# Substitutions in a minibinder against sheep galectin

The target is a galectin from sheep (Ovis).

Target sequence: MDSLPNPYLQSASLTVCYMVKIKANLLSAFGKNPELQVDFGTGTGQGGNIPFRFWYCDGMVVMNTFTDGSWQKEEKVLTDAFVPGQPFELQFLVLEKEYQVFVKNKPICQFAHRLPLQSVKMLDVRGDIVLTSVDTL

Starting binder sequence: QKALSSAEEIALERLYLEVLIQLYKRLVRRYKNNPGKMSPKEFRRRLRILRELMRSARRNLAESERRAAQQQ

Predicted starting complex, target first:
């Protein structure tokens, strides 16, 4: 059984109805809450814009935009969708006005576009996971 | 931070299913219209993923509709 690199980097070109499906196992370790991060970024590396960061730890999703050298207003959502030590299926659906986020095809949160969806050039998946697939559809 | 109502959940699940159907149609159209861009194996793999997602989305929607009907 092969896993993907972590961090996993893939070029992206978003359009309305673009979908990313991520399958991974969330790690379990004593004394540590596993983290998961998915960035829809510009691909310019350090200091570049991040139109959408999805970050999960310990029952909380935190979403934000990095623009003009700073993080903007955080949006936080509580969720029980991720269980340490268990596999998960995470979907991001890009719509005209927002990203819709699903785990195992159930909606968990959304994030309105703050920067144009066309500015996203890179998908970055990382964290305390064993990444088994990333499918763009 | 807001909890979804039954109606909002159903609406999102319907939208999700509609998008999956559009993605399925788009995949088929692009494969037919762009010979050699995607291997038959990769096409079948993506098609299987979309069919599985649609099946699961239909099941979730039916379950959500059943729960909403029980609350009436």
């Amino acid at each position: 059984m092969d896993s993907l690199p972590n961090p996993y980097l893939q070029s992206a070109s978003l359009t309305v109805c673009y979908m990313v499906k991520i399958k991974a196992n969330l790690l379990s370790a004593f004394g540590k809450n596993p983290e998961l991060q998915v960035d829809f970024g510009t691909g310019t590396g350090q200091g570049g814009n991040i139109p959408f960061r999805f970050w999960y730890c310990d029952g909380m999703v935190v979403m934000n935009t990095f623009t003009d050298g700073s993080w903007q207003k955080e949006e936080k959502v509580l969720t029980d969708a991720f269980v340490p030590g268990q596999p998960f299926e995470l979907q991001f659906l890009v719509l005209e006005k927002e990203y819709q986020v699903f785990v195992k095809n159930k909606p968990i949160c959304q994030f309105a576009h703050r920067l144009p969806l066309q500015s996203v050039k890179m998908l970055d998946v990382r964290g305390d996971i064993v990444l088994t697939s990333v499918d763009t559809l | 931070q807001k909890a979804l109502s039954s109606a909002e959940e159903i609406a999102l699940e319907r939208l999700y299913l509609e998008v999956l159907i559009q993605l399925y149609k788009r995949l088929v159209r692009r494969y037919k219209n762009n010979p050699g861009k995607m291997s038959p194996k990769e096409f079948r793999r993506r098609l299987r993923i979309l069919r599985e997602l649609m099946r699961s989305a239909r099941r979730n929607l039916a379950e959500s509709e059943r729960r909403a009907a029980q609350q009436q």

All structures and outcomes here were computed, and none has been tested experimentally.

## Near the target's P107 and L93

The first variant was E13M, in the binder's helix 1, where the glutamate grazed the target's K106 and P107. The short version: likely no change in binding. Methionine rested against P107, apparently for little gain. The starting design remained the baseline, the best so far.

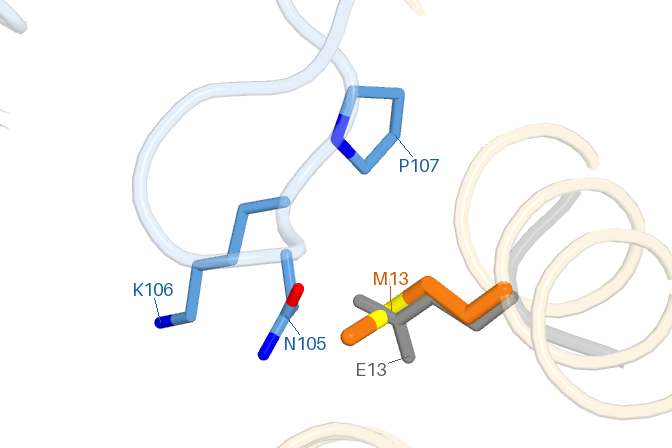
E13M near the target's N105, K106 and P107, with the old side chain gray, the new one orange and target residues blue. These views use one predicted model apiece and draw its polar contacts as dashes; the discussion ignores those that don't recur across predictions.

L12V/S64Q changed both helices. L12 lay against the target's Q100 and P107, while S64, in helix 2, brushed K106. The pair was predicted to make a poorer binder than the baseline and was dropped. V12 added the target's F102 to its partners and the binder's Y16 reached Q91, but Q64 found no lasting partner and the binder's N60 left K106. Either substitution could have been responsible.

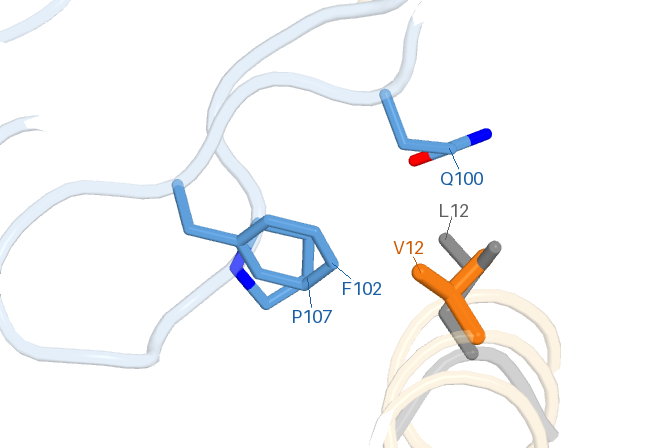
L12V with the target's Q100, F102 and P107.

V19I added one carbon to a helix 1 side chain nestled against the target's C17 and L93. It weakened the modelled association and was discarded. Isoleucine touched the same residues, so the contacts offered no explanation.

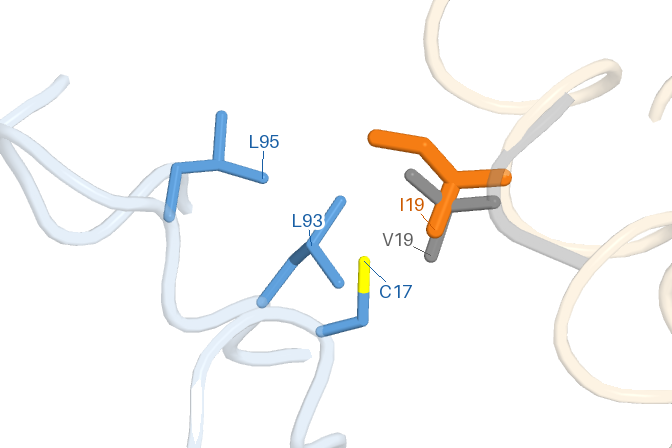
V19I with the target's C17, L93 and L95.

R67Y removed a positive charge in helix 2 that sat near the target's K106, also positive. The substitution did not appreciably alter predicted binding, and the baseline stood. Tyrosine made no persistent contact, and any repulsion it relieved was probably minor.

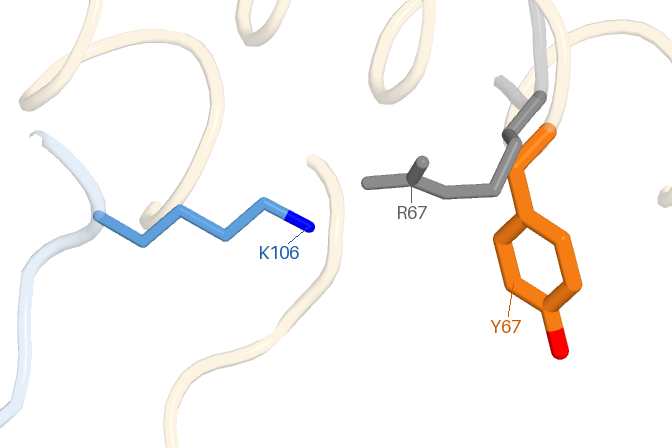
R67Y and the target's K106.

## Helix 1 over the target's C17 and M19

L23Y replaced a helix 1 leucine seated among the target's C17, M19 and L137. In short, binding was likely much worse, and the variant was dropped. It could not be placed reliably on the target. This hydrophobic patch may have lacked room for an aromatic ring.

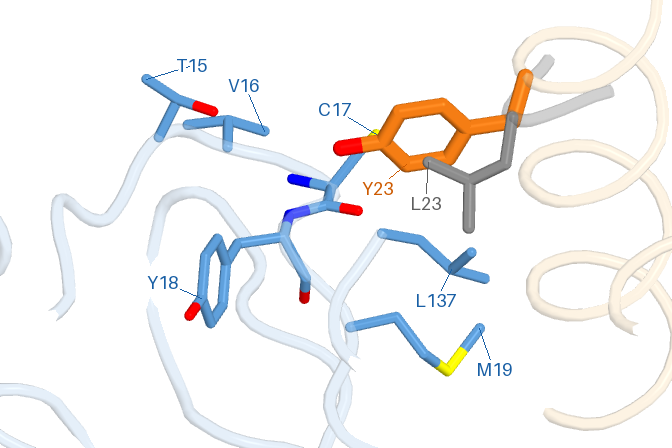
L23Y and the target's T15 through M19 and L137.

L23N/A57H put a polar side chain at the same site and enlarged a helix 2 alanine that skimmed the target's N105. The result was a far poorer predicted binder, also discarded. Its binding position was again uncertain. Burying an amide among hydrophobic residues is usually costly, though the histidine could also have interfered.

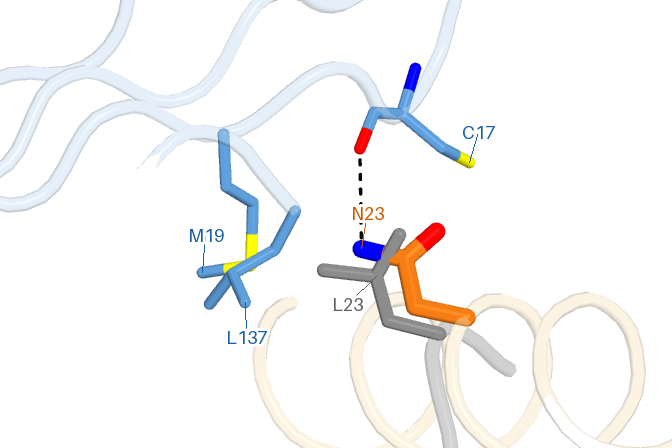
L23N with the target's C17, M19 and L137.

Y16H/V19I revisited the valine beside the target's C17 and L93 and replaced a helix 1 tyrosine that touched M19 and F102 and hydrogen-bonded to N105. The pair left the computed association about the same and was not adopted. H16 gave up M19 but kept F102 and hydrogen-bonded to both Q91 and N105, while I19 traded C17 for L95. Since V19I alone had fared worse, histidine may have compensated for it.

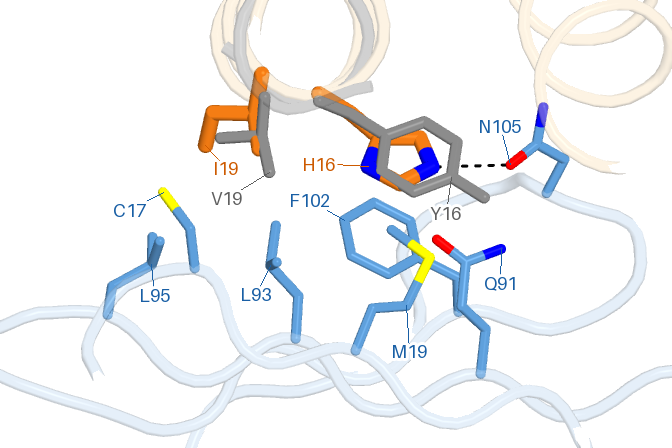
Y16H/V19I among the target's C17, M19, Q91, L93, L95, F102 and N105.

## The edge at the target's Q100 and Q110

L15Q changed a helix 1 leucine that only just reached the target's L95. It boosted predicted binding and became the baseline. Glutamine lay along L95 and hydrogen-bonded to the target's Q100, and the binder's L12 picked up Q110. A flexible chain with a polar tip probably suited this mix of hydrophobic and polar neighbours.

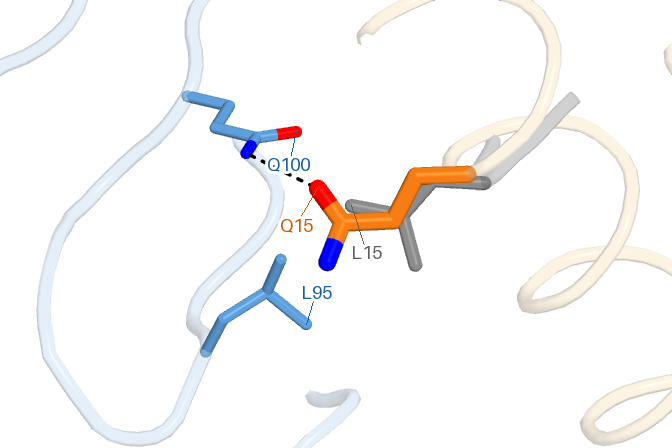
L15Q with the target's L95 and Q100.

L4Y/R46K altered the binder's N-terminal loop, where L4 leaned on the target's P107, and helix 2, where R46 grazed T136. The verdict was likely better binding, and both were carried forward. Y4 spread across P107, I108 and Q110 and hydrogen-bonded to Q110. K46 bonded to the T136 backbone and touched L137. Those gains presumably outweighed the contacts lost between the binder's L12 and Q110 and between its I49 and L137, but the credit could not be divided.

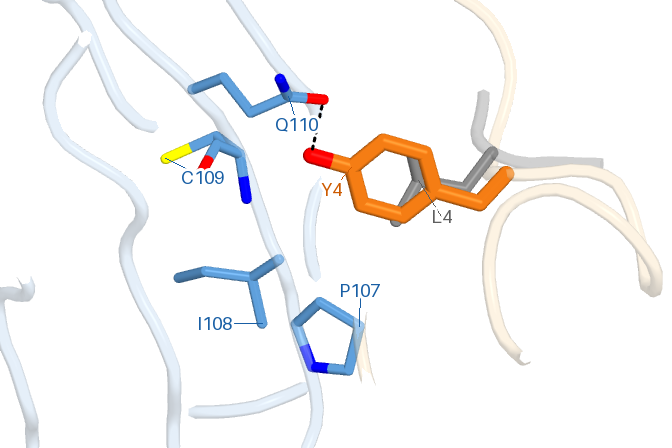
L4Y beside the target's P107, I108, C109 and Q110.

## The target's N105 loop and flanking strands

S56E lengthened a helix 2 residue that hydrogen-bonded to the target's N105. This gave a roughly equivalent binder in the predictions, so serine stayed. Glutamate kept the bond and made more contact with N105, but approached the target's negatively charged E89. The effects may have cancelled.

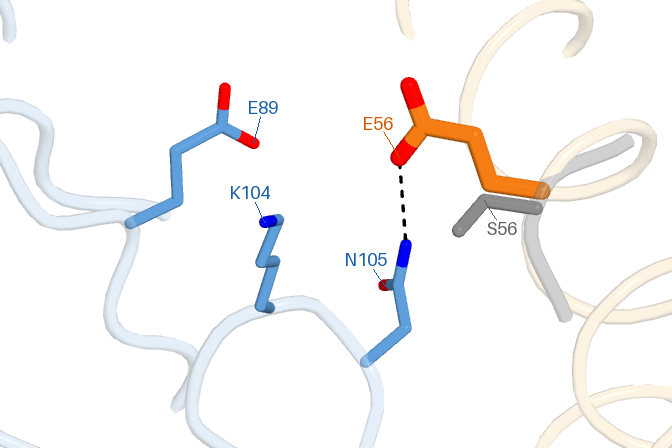
S56E with the target's E89, K104 and N105.

Y16M/L23F changed two helix 1 residues, the tyrosine touching the target's M19, F102 and N105 and the leucine touching C17, M19 and L137. It greatly weakened the predicted association and was rejected. Neither new side chain reached M19, and methionine lost the hydrogen bond to N105. The binder's R26 and N60 also lost their bonds to the backbones of L137 and N105. As with L23Y, a ring at position 23 may have fitted badly, though Y16M could have shared the blame.

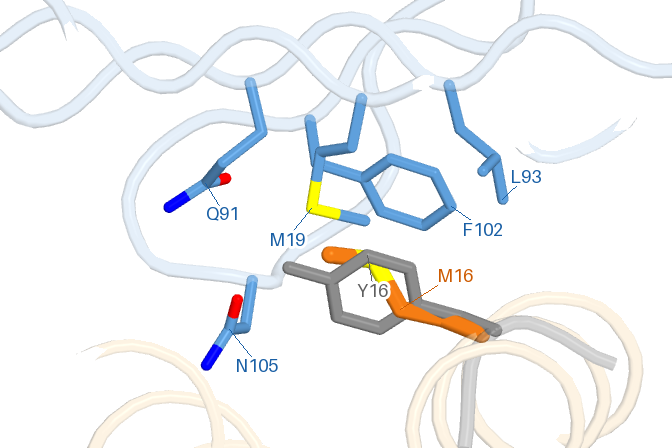
Y16M with the target's M19, Q91, L93, F102 and N105.

Y4Q replaced the loop tyrosine that covered the target's P107, I108 and Q110. It sharply reduced modelled binding, and tyrosine was retained. Glutamine held no lasting contact, and the binder's E13 lost P107. The broad ring therefore seemed to anchor the loop in a way a flexible amide could not.

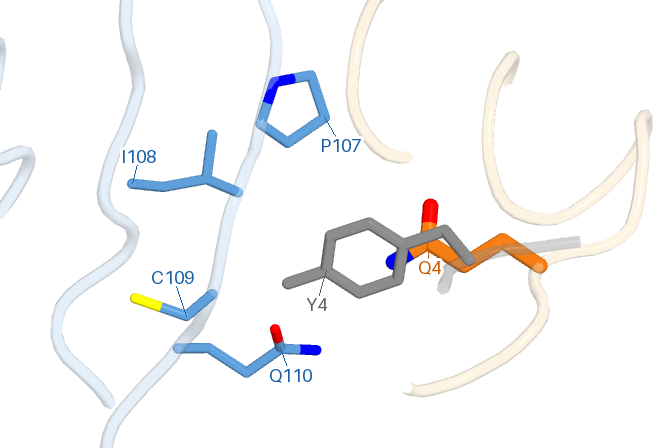
Y4Q beside the target's P107, I108, C109 and Q110.

I49R/N60Q lay in helix 2. I49 rested against the target's K21 and D135, while N60 hydrogen-bonded to the backbone of K104 and N105 and touched K106. Put briefly, binding was likely far worse, and the baseline held. R49 formed a salt bridge with D135 but left K21. Q60 stayed against the target's loop without either backbone bond, and the binder's K46 lost L137. One new charge pair apparently could not replace the lost packing and hydrogen bonds.

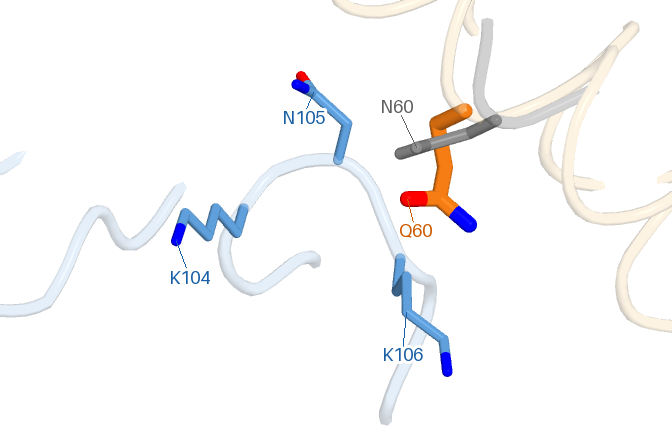
N60Q with the target's K104, N105 and K106.

E9D/E13N shortened two helix 1 glutamates. E9 brushed the target's K106 and P107, and in this baseline E13 formed a salt bridge with K106 and touched P107. The pair made a poorer predicted binder and was set aside. Neither replacement maintained contact, and the binder's Y4 lost I108. Since E13M had been tolerated earlier, reach may have mattered more than charge at position 13, although E9D was not tested alone.

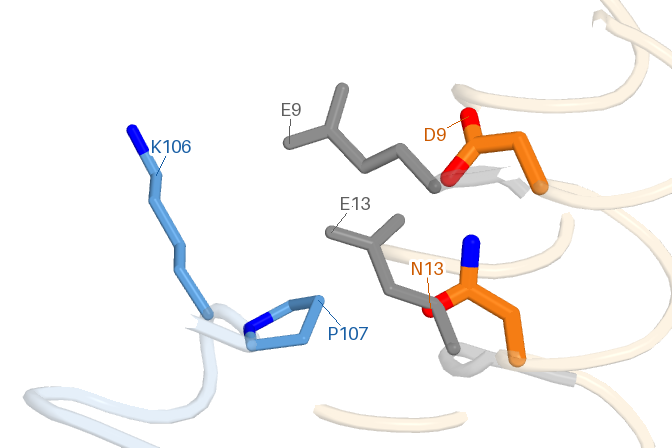
E9D/E13N near the target's K106 and P107.

## Both helices, from the target's L137 to N105

L23I/L53M changed the helix 1 leucine on the target's C17, M19 and L137 and a helix 2 leucine that touched K21. The pair strengthened the computed association and became the baseline. I23 kept all three partners, while M53 extended across M19, K21 and L137. The binder's L20 lost M19, and its S56 settled against N105. Methionine's length probably helped fill the patch, but neither substitution was isolated.

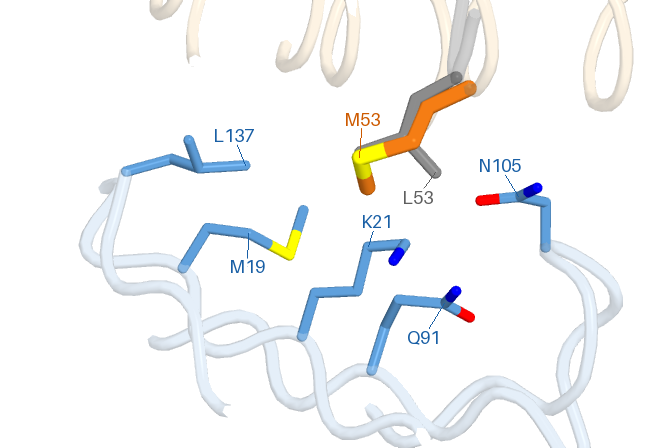
L53M with the target's M19, K21, Q91, N105 and L137.

K2S/A57G shrank a loop lysine with no regular partner and the helix 2 alanine that skimmed the target's N105. Predicted binding was essentially unaltered, and neither substitution was kept. S2 stayed clear of the target and G57 still just reached N105, suggesting that both original side chains contributed little.

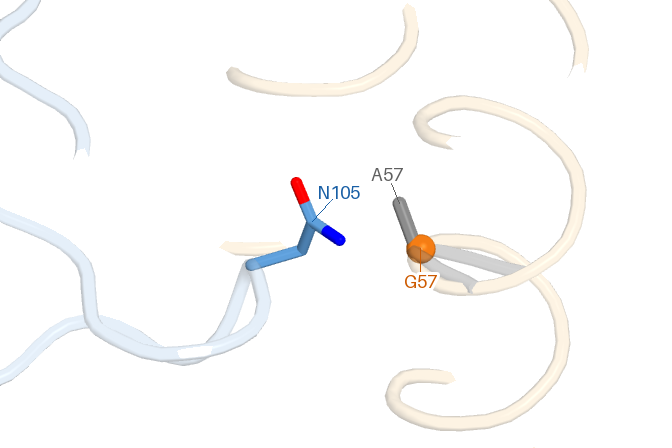
A57G and the target's N105.

## What the target wants

The best design carried L4Y/L15Q/L23I/R46K/L53M. It was predicted to bind far better than the starting design, with a confidently modelled interface.

Final binder sequence: QKAYSSAEEIALERQYLEVLIQIYKRLVRRYKNNPGKMSPKEFRRKLRILREMMRSARRNLAESERRAAQQQ

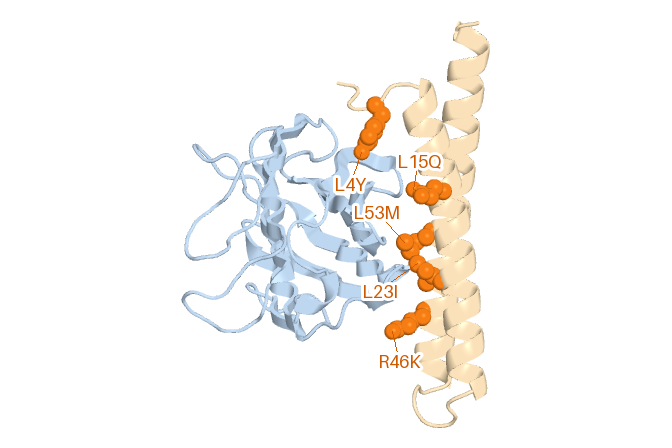
The final complex, with the target pale blue, the binder pale orange and side chains that differ from the start as orange spheres.

The predictions favored aliphatic side chains over the target's C17, M19, L93 and L137: valine at binder position 19, leucine or isoleucine at 23, and methionine at 53 alongside I23. Near the edge, they favored side chains that could both pack and hydrogen-bond, with Y4 at the target's P107 to Q110 and Q15 at Q100. The binder's Y16 played a similar role at F102 and N105, where histidine was tolerated alongside V19I.

The best design also kept backbone hydrogen bonds from the binder's R26, K46 and N60, packing from L12 and I49, and salt bridges from E9 and E13 to the target's K106 and from R45 to D135.

The predictions argued against an aromatic ring at binder position 23, glutamine at 4 and isoleucine alone at 19. Paired substitutions gave less specific warnings against a polar residue at 23, arginine at 49, a longer amide at 60, and shorter side chains at 9, 12 and 13. The changes tried at positions 2, 56 and 67 made little predicted difference.